# Fitting an antibody to the strands and loops of Alba

A phenylalanine on a β-strand offers its aromatic ring to a binder, amid a site rich in charged side chains. It belongs to the target, the DNA/RNA-binding protein Alba from Thermoplasma volcanium.

Target sequence: MAEENIIFVGKKPTMNYVLAVVTQFNNNANKIIIKARGKTISKAVDVAEITRHKFIPDAKYEEIRLDTETLQGERGSSNVSSIEITLSR

Starting antibody Fv: VH: QITLKESGPTLVKPTQTLTLTCTFSGFSLSINADGVSWIRQPPGKALEWLASIEPDDDKFNNPSLKSRLTVTKDTSKNQVVLTMTNMDPVDTATYYCARLAHARGNIKFLDVWGQGTLVTVSS VL: DIQMTQSPSSLSTSVGDRVTITCRASQGIKNKLAWYQQKPGKAPKLLIYAASKLQSGVASRFSGSGSGTDFTFTISSLQPEDVATYFCQQSYSSLFTFGQGTKLEIK

Every structure and outcome here is computed, so all statements about binding are predictions rather than measurements. Antibody residues are labelled heavy or light and numbered sequentially along each chain. Unlabelled residues, such as that phenylalanine, Phe8, are Alba's. Each trial modifies the best design so far, called the reference, and is judged against it.

## The heavy-chain loops on Alba's strands

Trial 1, heavy A103N/N106H in CDR-H3, is expected to hurt badly. Heavy Asn106 hydrogen-bonds to Lys35, Asp67 and Ser82, a mixed set that suits an amide able to both donate and accept. Of these bonds, histidine keeps only the one to Ser82. Heavy Asn103 rests against Glu4, which alanine only grazed. The broken network is the likelier cause, though the mutations are not tested separately.

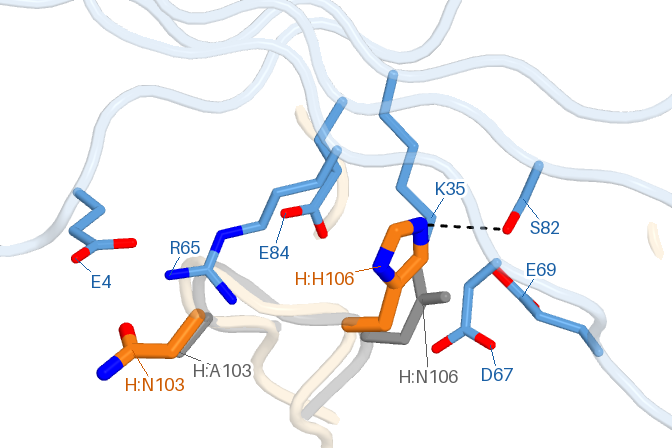
Heavy N106H and A103N near Glu4, Lys35, Asp67 and Ser82, with old side chains gray, new ones orange and target residues blue. The close-ups each come from a single predicted structure, whose polar contacts are dashed; the text follows the consensus of the predictions, so the two can differ.

Trial 2 makes heavy I31V/D58Q/N61Y and is expected to hurt. In CDR-H1, heavy Val31 still lies against Tyr17 and Ala20 of the helix, but trades contact with Lys12 for a backbone bond to Phe8. In CDR-H2, heavy Gln58 gives up the salt bridge to Arg37, and heavy Tyr61 loses the backbone bond to Gln72. Any of these changes could contribute.

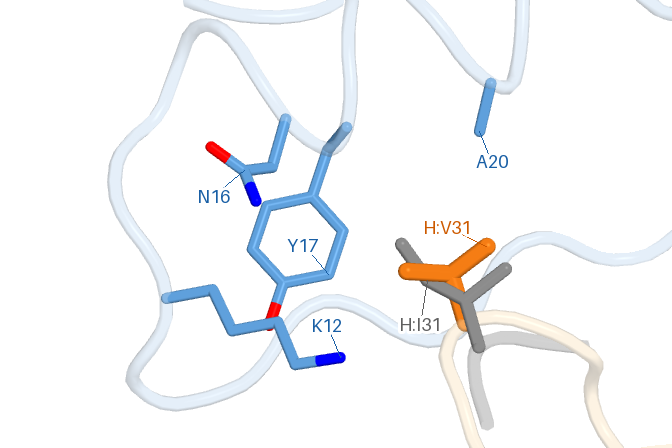
Heavy I31V beside Lys12, Asn16, Tyr17 and Ala20.

Heavy D56Q/G105R, in trial 3, is also expected to hurt. Heavy Asp56 bonds to the Lys11 backbone and pairs with Lys12, whereas neutral glutamine simply leans on Phe8. Heavy Arg105 gains a salt bridge to Glu63 but sits close to Arg65. Removing an acid and adding a base, each beside positive target residues, plausibly worsens the charge match.

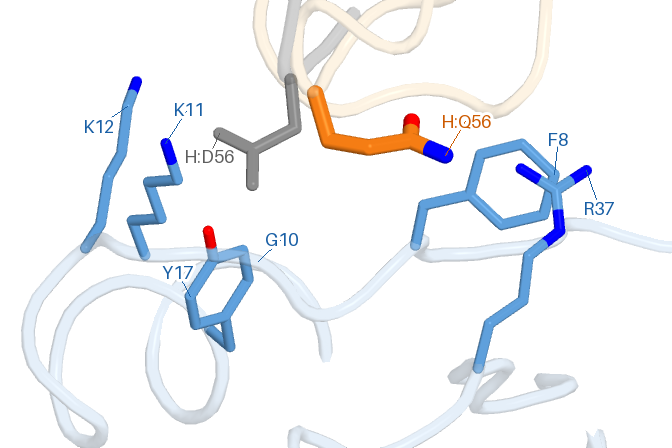
Heavy D56Q with Phe8, Lys11, Lys12 and Arg37.

In trial 4, heavy S30D/A33P/D58S is expected to make little difference. Heavy Asp30 pairs with Lys12. Heavy Pro33, which has no backbone NH, loses alanine's hydrogen bond to Ile6 but still touches that residue. Heavy Ser58 hydrogen-bonds to Arg37 while heavy Asp56 takes over the salt bridge, so gains may offset losses.

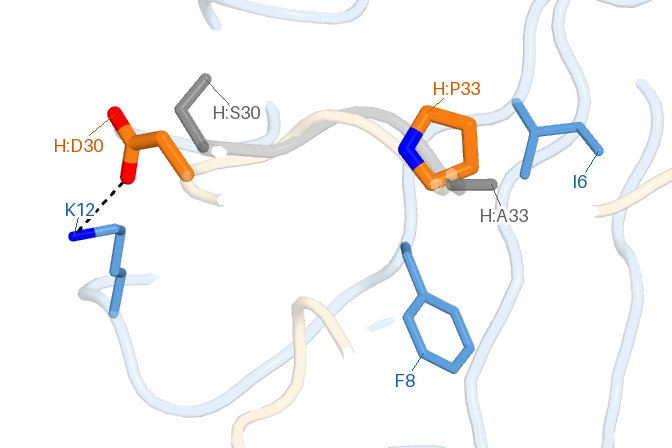
Heavy A33P and S30D with Ile6, Phe8 and Lys12.

Trial 5, heavy I31D/F60A, is predicted to be about neutral. Heavy Asp31 gives up isoleucine's contacts with Lys12, Tyr17 and Ala20, and heavy Ala60 loses the ring's packing against Leu71 and Gln72. A rearranged CDR-H1 may compensate, since heavy Asn32 now reaches Phe8, Lys12 and Tyr17. The starting design remains the reference.

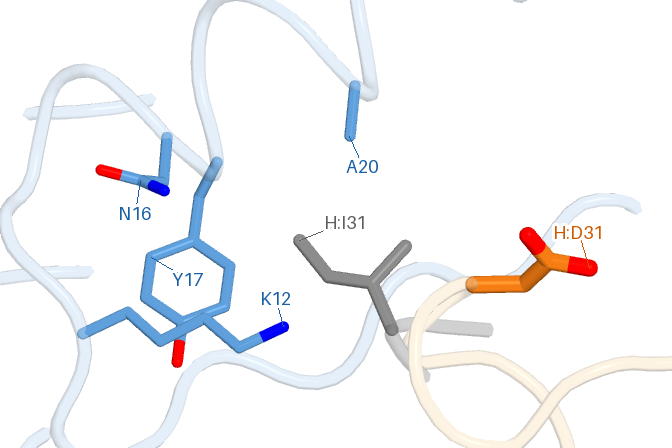
Heavy I31D beside Lys12, Asn16, Tyr17 and Ala20.

## Alba's N-terminus and first strand

Trial 6 combines heavy A33N/A103L with light L95A and is expected to help. Heavy Asn33 keeps alanine's contacts with Ile6 and Phe8 and adds a hydrogen bond to the Glu4 backbone. The longer heavy Leu103 lies along Ala2, Glu3 and Glu4, while light Ala95 still touches Gln72. A fuller hold on the N-terminus may explain the gain, and all three mutations enter the reference.

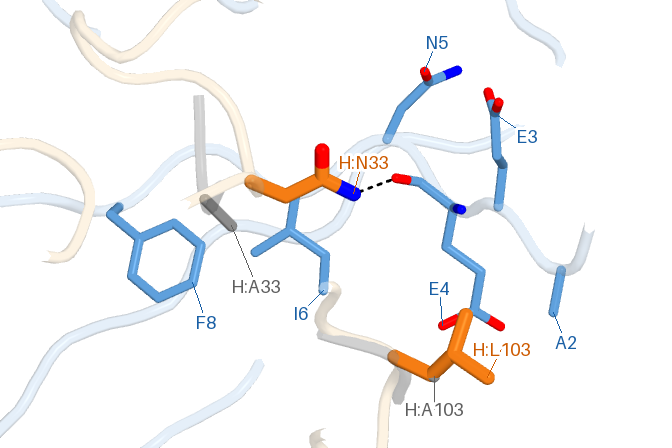
Heavy A33N and A103L with Ala2, Glu3, Glu4, Ile6 and Phe8.

Heavy N32G/K59I, trial 7, is expected to help as well and becomes the reference. Heavy Asn32 only brushed Ile6 and Phe8, but glycine takes over the backbone bond to Phe8 from heavy Ile31, which now reaches Asn16. Heavy Asp57 also pairs with Lys12. Glycine's flexibility may let the loop settle. Heavy position 59 has no lasting contact before or after, although an indirect effect is possible.

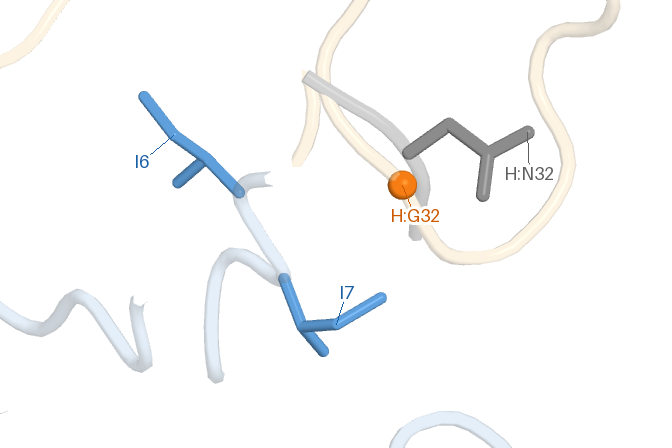
Heavy N32G next to Ile6 and Ile7.

In trial 8, heavy N33M/F109I with light Y92H is expected to hurt. Heavy Met33 cannot supply the amide's bond to Glu4 and shifts from Ile6 to Ile7. Heavy Ile109 loses a faint contact with Ala2, and light His92 largely withdraws from Thr70. Heavy Leu103 also leaves Ala2 and Glu3, suggesting several small losses that add up.

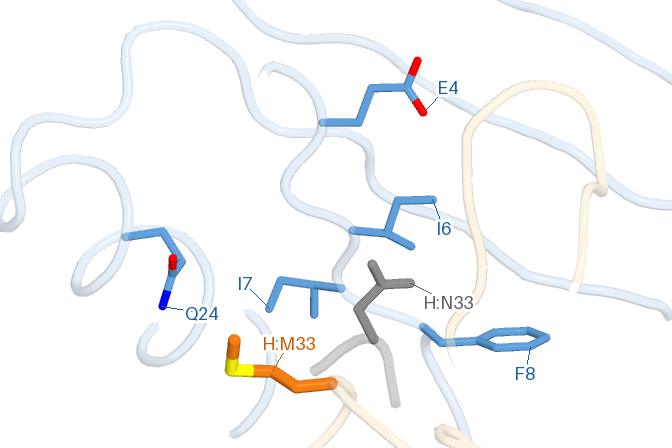
Heavy N33M among Glu4, Ile6, Ile7 and Phe8.

Trial 9 makes heavy N33P/A101V/L103A, with no real change expected. Heavy Pro33 keeps Ile6 but loses the Glu4 bond, heavy Ala103 gives up most N-terminal packing, and heavy position 101 stays clear of Alba. The bond from heavy Gly32 to Phe8 also goes. New backbone bonds from heavy Ser30 to Lys12 and heavy Asp57 to Lys11 may make up the difference.

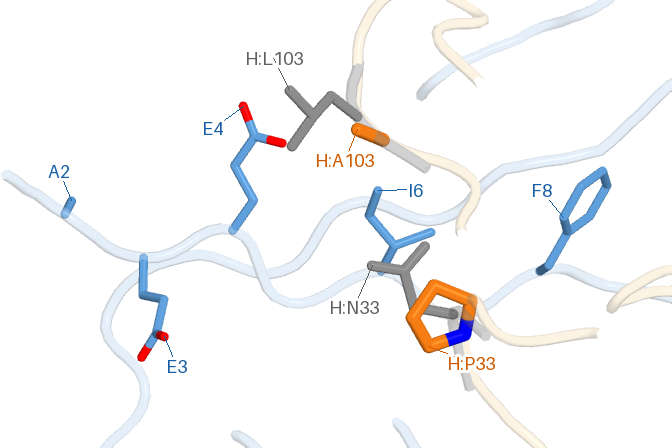
Heavy L103A and N33P with Ala2, Glu3, Glu4 and Ile6.

## Around Arg37, Arg65 and the helix

Trial 10, heavy S30D/D58S/F109K, is expected to help slightly and is carried forward. Heavy Asp30 comes just within reach of Lys12, heavy Ser58 surrenders a salt bridge to Arg37, and heavy Lys109 finds no steady partner. Heavy Asn33 and Leu103 lose N-terminal contacts too. The contacts do not explain this small gain.

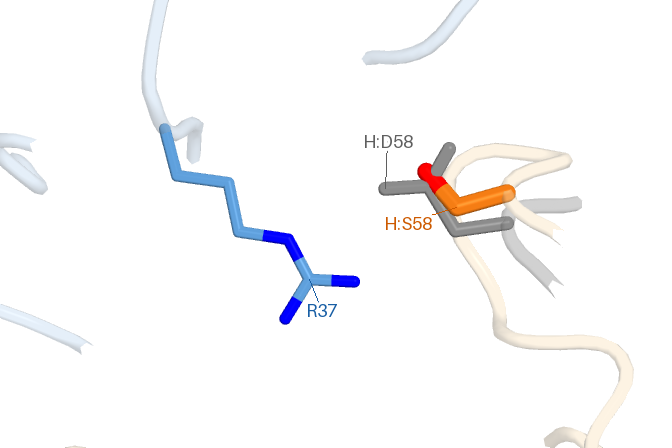
Heavy D58S beside Arg37.

For trial 11, heavy R104D/G105Q with light Y92H, the prediction is essentially unchanged. Heavy Asp104 still meets Ile33, but exchanges arginine's like-charge neighbor, Arg65, for one of its own, Glu4. Heavy Gln105 hydrogen-bonds to Arg65 and preserves the backbone bond to Glu84, while light His92 replaces packing against Thr70 with a hydrogen bond. Such polar bonds may gain little because they compete with water.

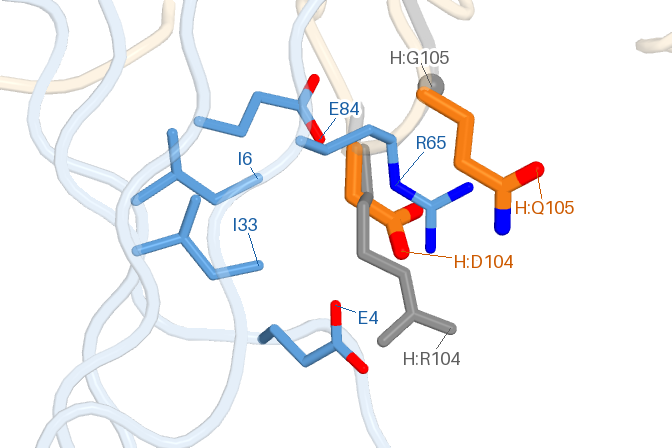
Heavy R104D and G105Q with Glu4, Ile33, Arg65 and Glu84.

Heavy G32F/N33V/R104Y is expected to hurt in trial 12. Heavy Phe32 keeps the Phe8 backbone bond and spreads over Ile7, Lys12 and the helix, while heavy Ile31 loses Ile7, Lys12 and Asn16. Heavy Val33 scarcely reaches Ile6. Heavy Tyr104 adds packing and a hydrogen bond to Glu63. The new phenylalanine may displace its neighbor and disturb CDR-H1 more than the added contacts repay.

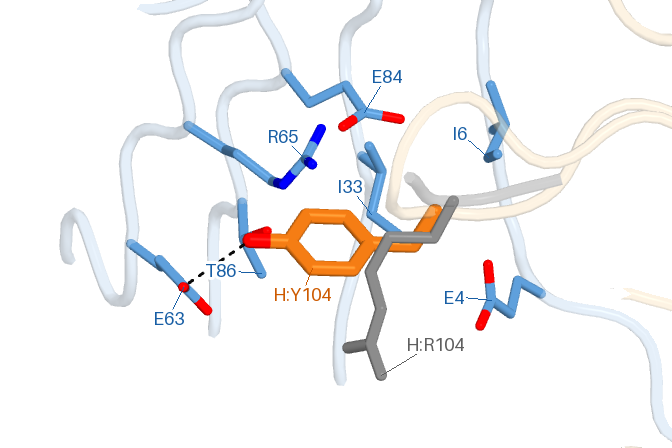
Heavy R104Y among Glu4, Ile33, Glu63, Arg65 and Glu84.

## The strand from Arg65 to Gln72

Trial 13 joins heavy N33S/L103A to light S93D and is expected neither to help nor to hurt. Heavy Ser33 maintains contact with Ile6, and heavy position 103 is marginal with either side chain. In CDR-L3, light Asp93 sits more closely against Thr70 and Gln72 than serine did and hydrogen-bonds to the latter. Losses elsewhere, including heavy Asp56 against Phe8, may cancel that gain.

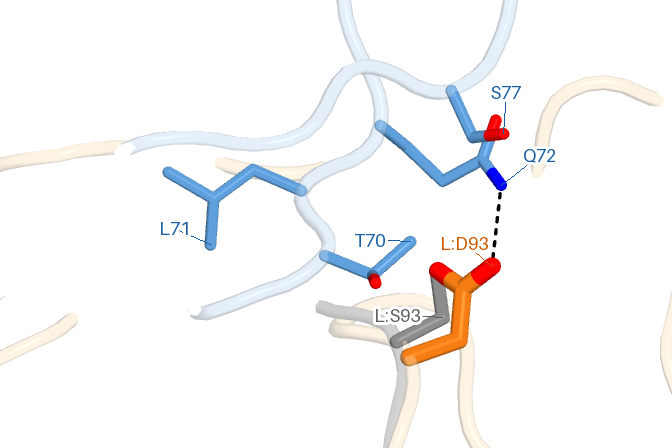
Light S93D alongside Thr70, Leu71 and Gln72.

With heavy D57E/S58W/L103S, trial 14 is predicted to match the reference. Heavy Glu57 reproduces aspartate's contacts with Lys11 and Lys12, so either acid seems to fit. Heavy Trp58 reaches Leu71, and heavy Ser103 stays at the fringe. Burying part of a large ring brings no evident benefit in this combination.

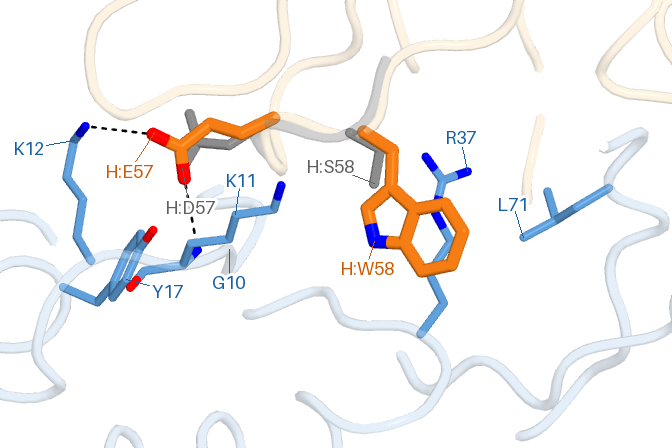
Heavy D57E and S58W with Lys11, Lys12, Arg37 and Leu71.

Trial 15, heavy R104N/G105D, is likewise expected to be neutral. Heavy Asn104 removes a positive charge near Arg65 but loosens contact with Ile33. Heavy Asp105 forms a salt bridge to Arg65 while approaching the negative Glu84, and heavy Lys108 loses its pairing with Glu69. On this mixed surface, attraction and repulsion appear to balance.

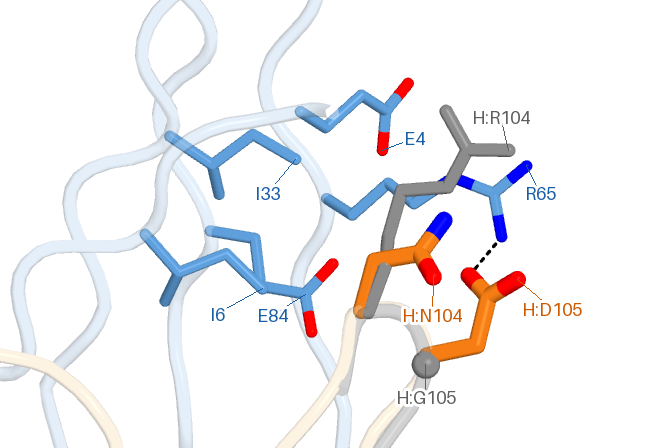
Heavy R104N and G105D near Ile33, Arg65 and Glu84.

In trial 16, heavy G105H with light S94M is expected to hurt slightly. Heavy His105 leans on Arg65 and retains the Glu84 backbone bond. Light Met94 keeps serine's backbone pairing with Thr70 and contact with Leu71, but loses its hydrogen bond to the Gln72 backbone. The missing hydroxyl is a plausible cause, though histidine may contribute.

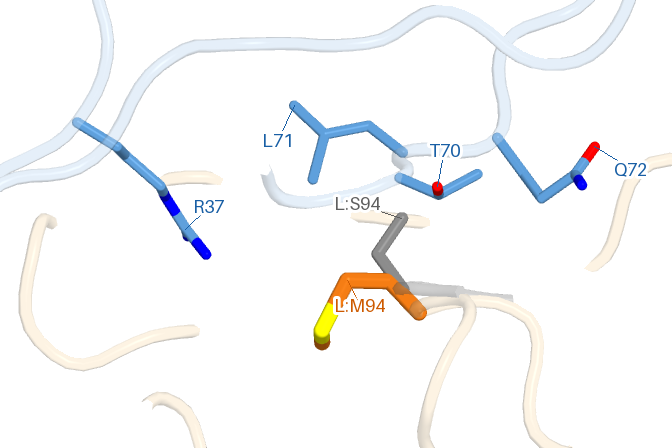
Light S94M with Arg37, Thr70, Leu71 and Gln72.

Trial 17, heavy D34N/G105T with light S93T, is expected to change little. Heavy position 34 stays out of steady contact, heavy Thr105 touches Arg65 while keeping the Glu84 bond, and light Thr93 settles against Thr70. These modest additions may be offset elsewhere, as heavy Asn106 leaves Glu69 and heavy Pro63 leaves Gln72.

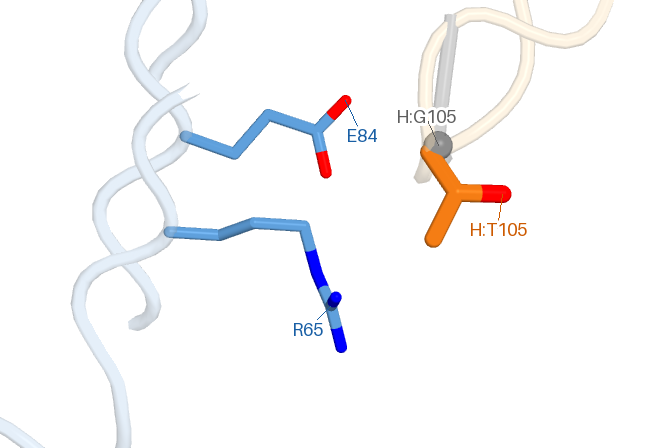
Heavy G105T beside Arg65 and Glu84.

## The whole interface

The best design is the reference from trial 10, which is predicted to be a far better binder than the start. It carries heavy S30D/N32G/A33N/D58S/K59I/A103L/F109K and light L95A, and its interface is modelled with confidence.

Final sequence: VH: QITLKESGPTLVKPTQTLTLTCTFSGFSLDIGNDGVSWIRQPPGKALEWLASIEPDDSIFNNPSLKSRLTVTKDTSKNQVVLTMTNMDPVDTATYYCARLAHLRGNIKKLDVWGQGTLVTVSS VL: DIQMTQSPSSLSTSVGDRVTITCRASQGIKNKLAWYQQKPGKAPKLLIYAASKLQSGVASRFSGSGSGTDFTFTISSLQPEDVATYFCQQSYSSAFTFGQGTKLEIK

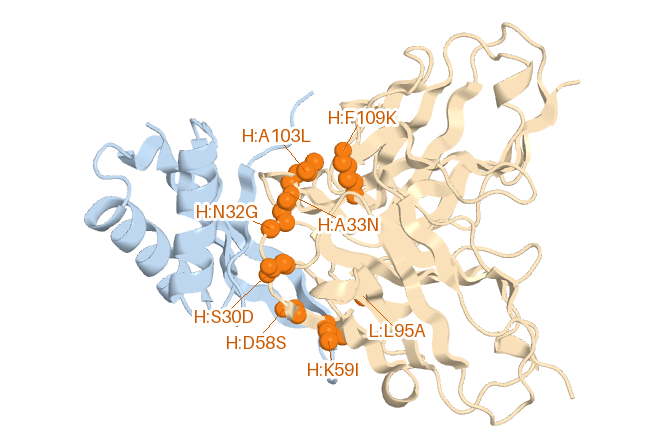
The final complex, with Alba pale blue, the antibody pale orange and side chains that differ from the start as orange spheres.

The predictions favor a binder that pairs with Alba's backbone at Phe8 and Thr70. In CDR-H1, the preferred combination is hydrophobic heavy Ile31 against the helix, flexible heavy Gly32 beside Phe8, and a compact residue such as asparagine or serine at heavy position 33. Heavy Pro55 and His102 flank Phe8, while acids at heavy positions 54, 56 and 57 meet Arg37 and Lys12. Small polar side chains appear to suit heavy position 106, where asparagine bonds to Lys35 and Ser82, and light position 94, where serine bonds to Gln72.

Heavy positions 103 to 105 tolerate considerable variety, and added contacts there do not reliably help. Because the mutations come in groups, the warnings are inferences. The predictions lean against a bulky ring at heavy 32, methionine at heavy 33 or light 94, losing the acid at heavy 56, and arginine at heavy 105 beside Arg65. Above all, they favor leaving the hydrogen bonds of heavy Asn106 to Lys35 and Ser82 intact.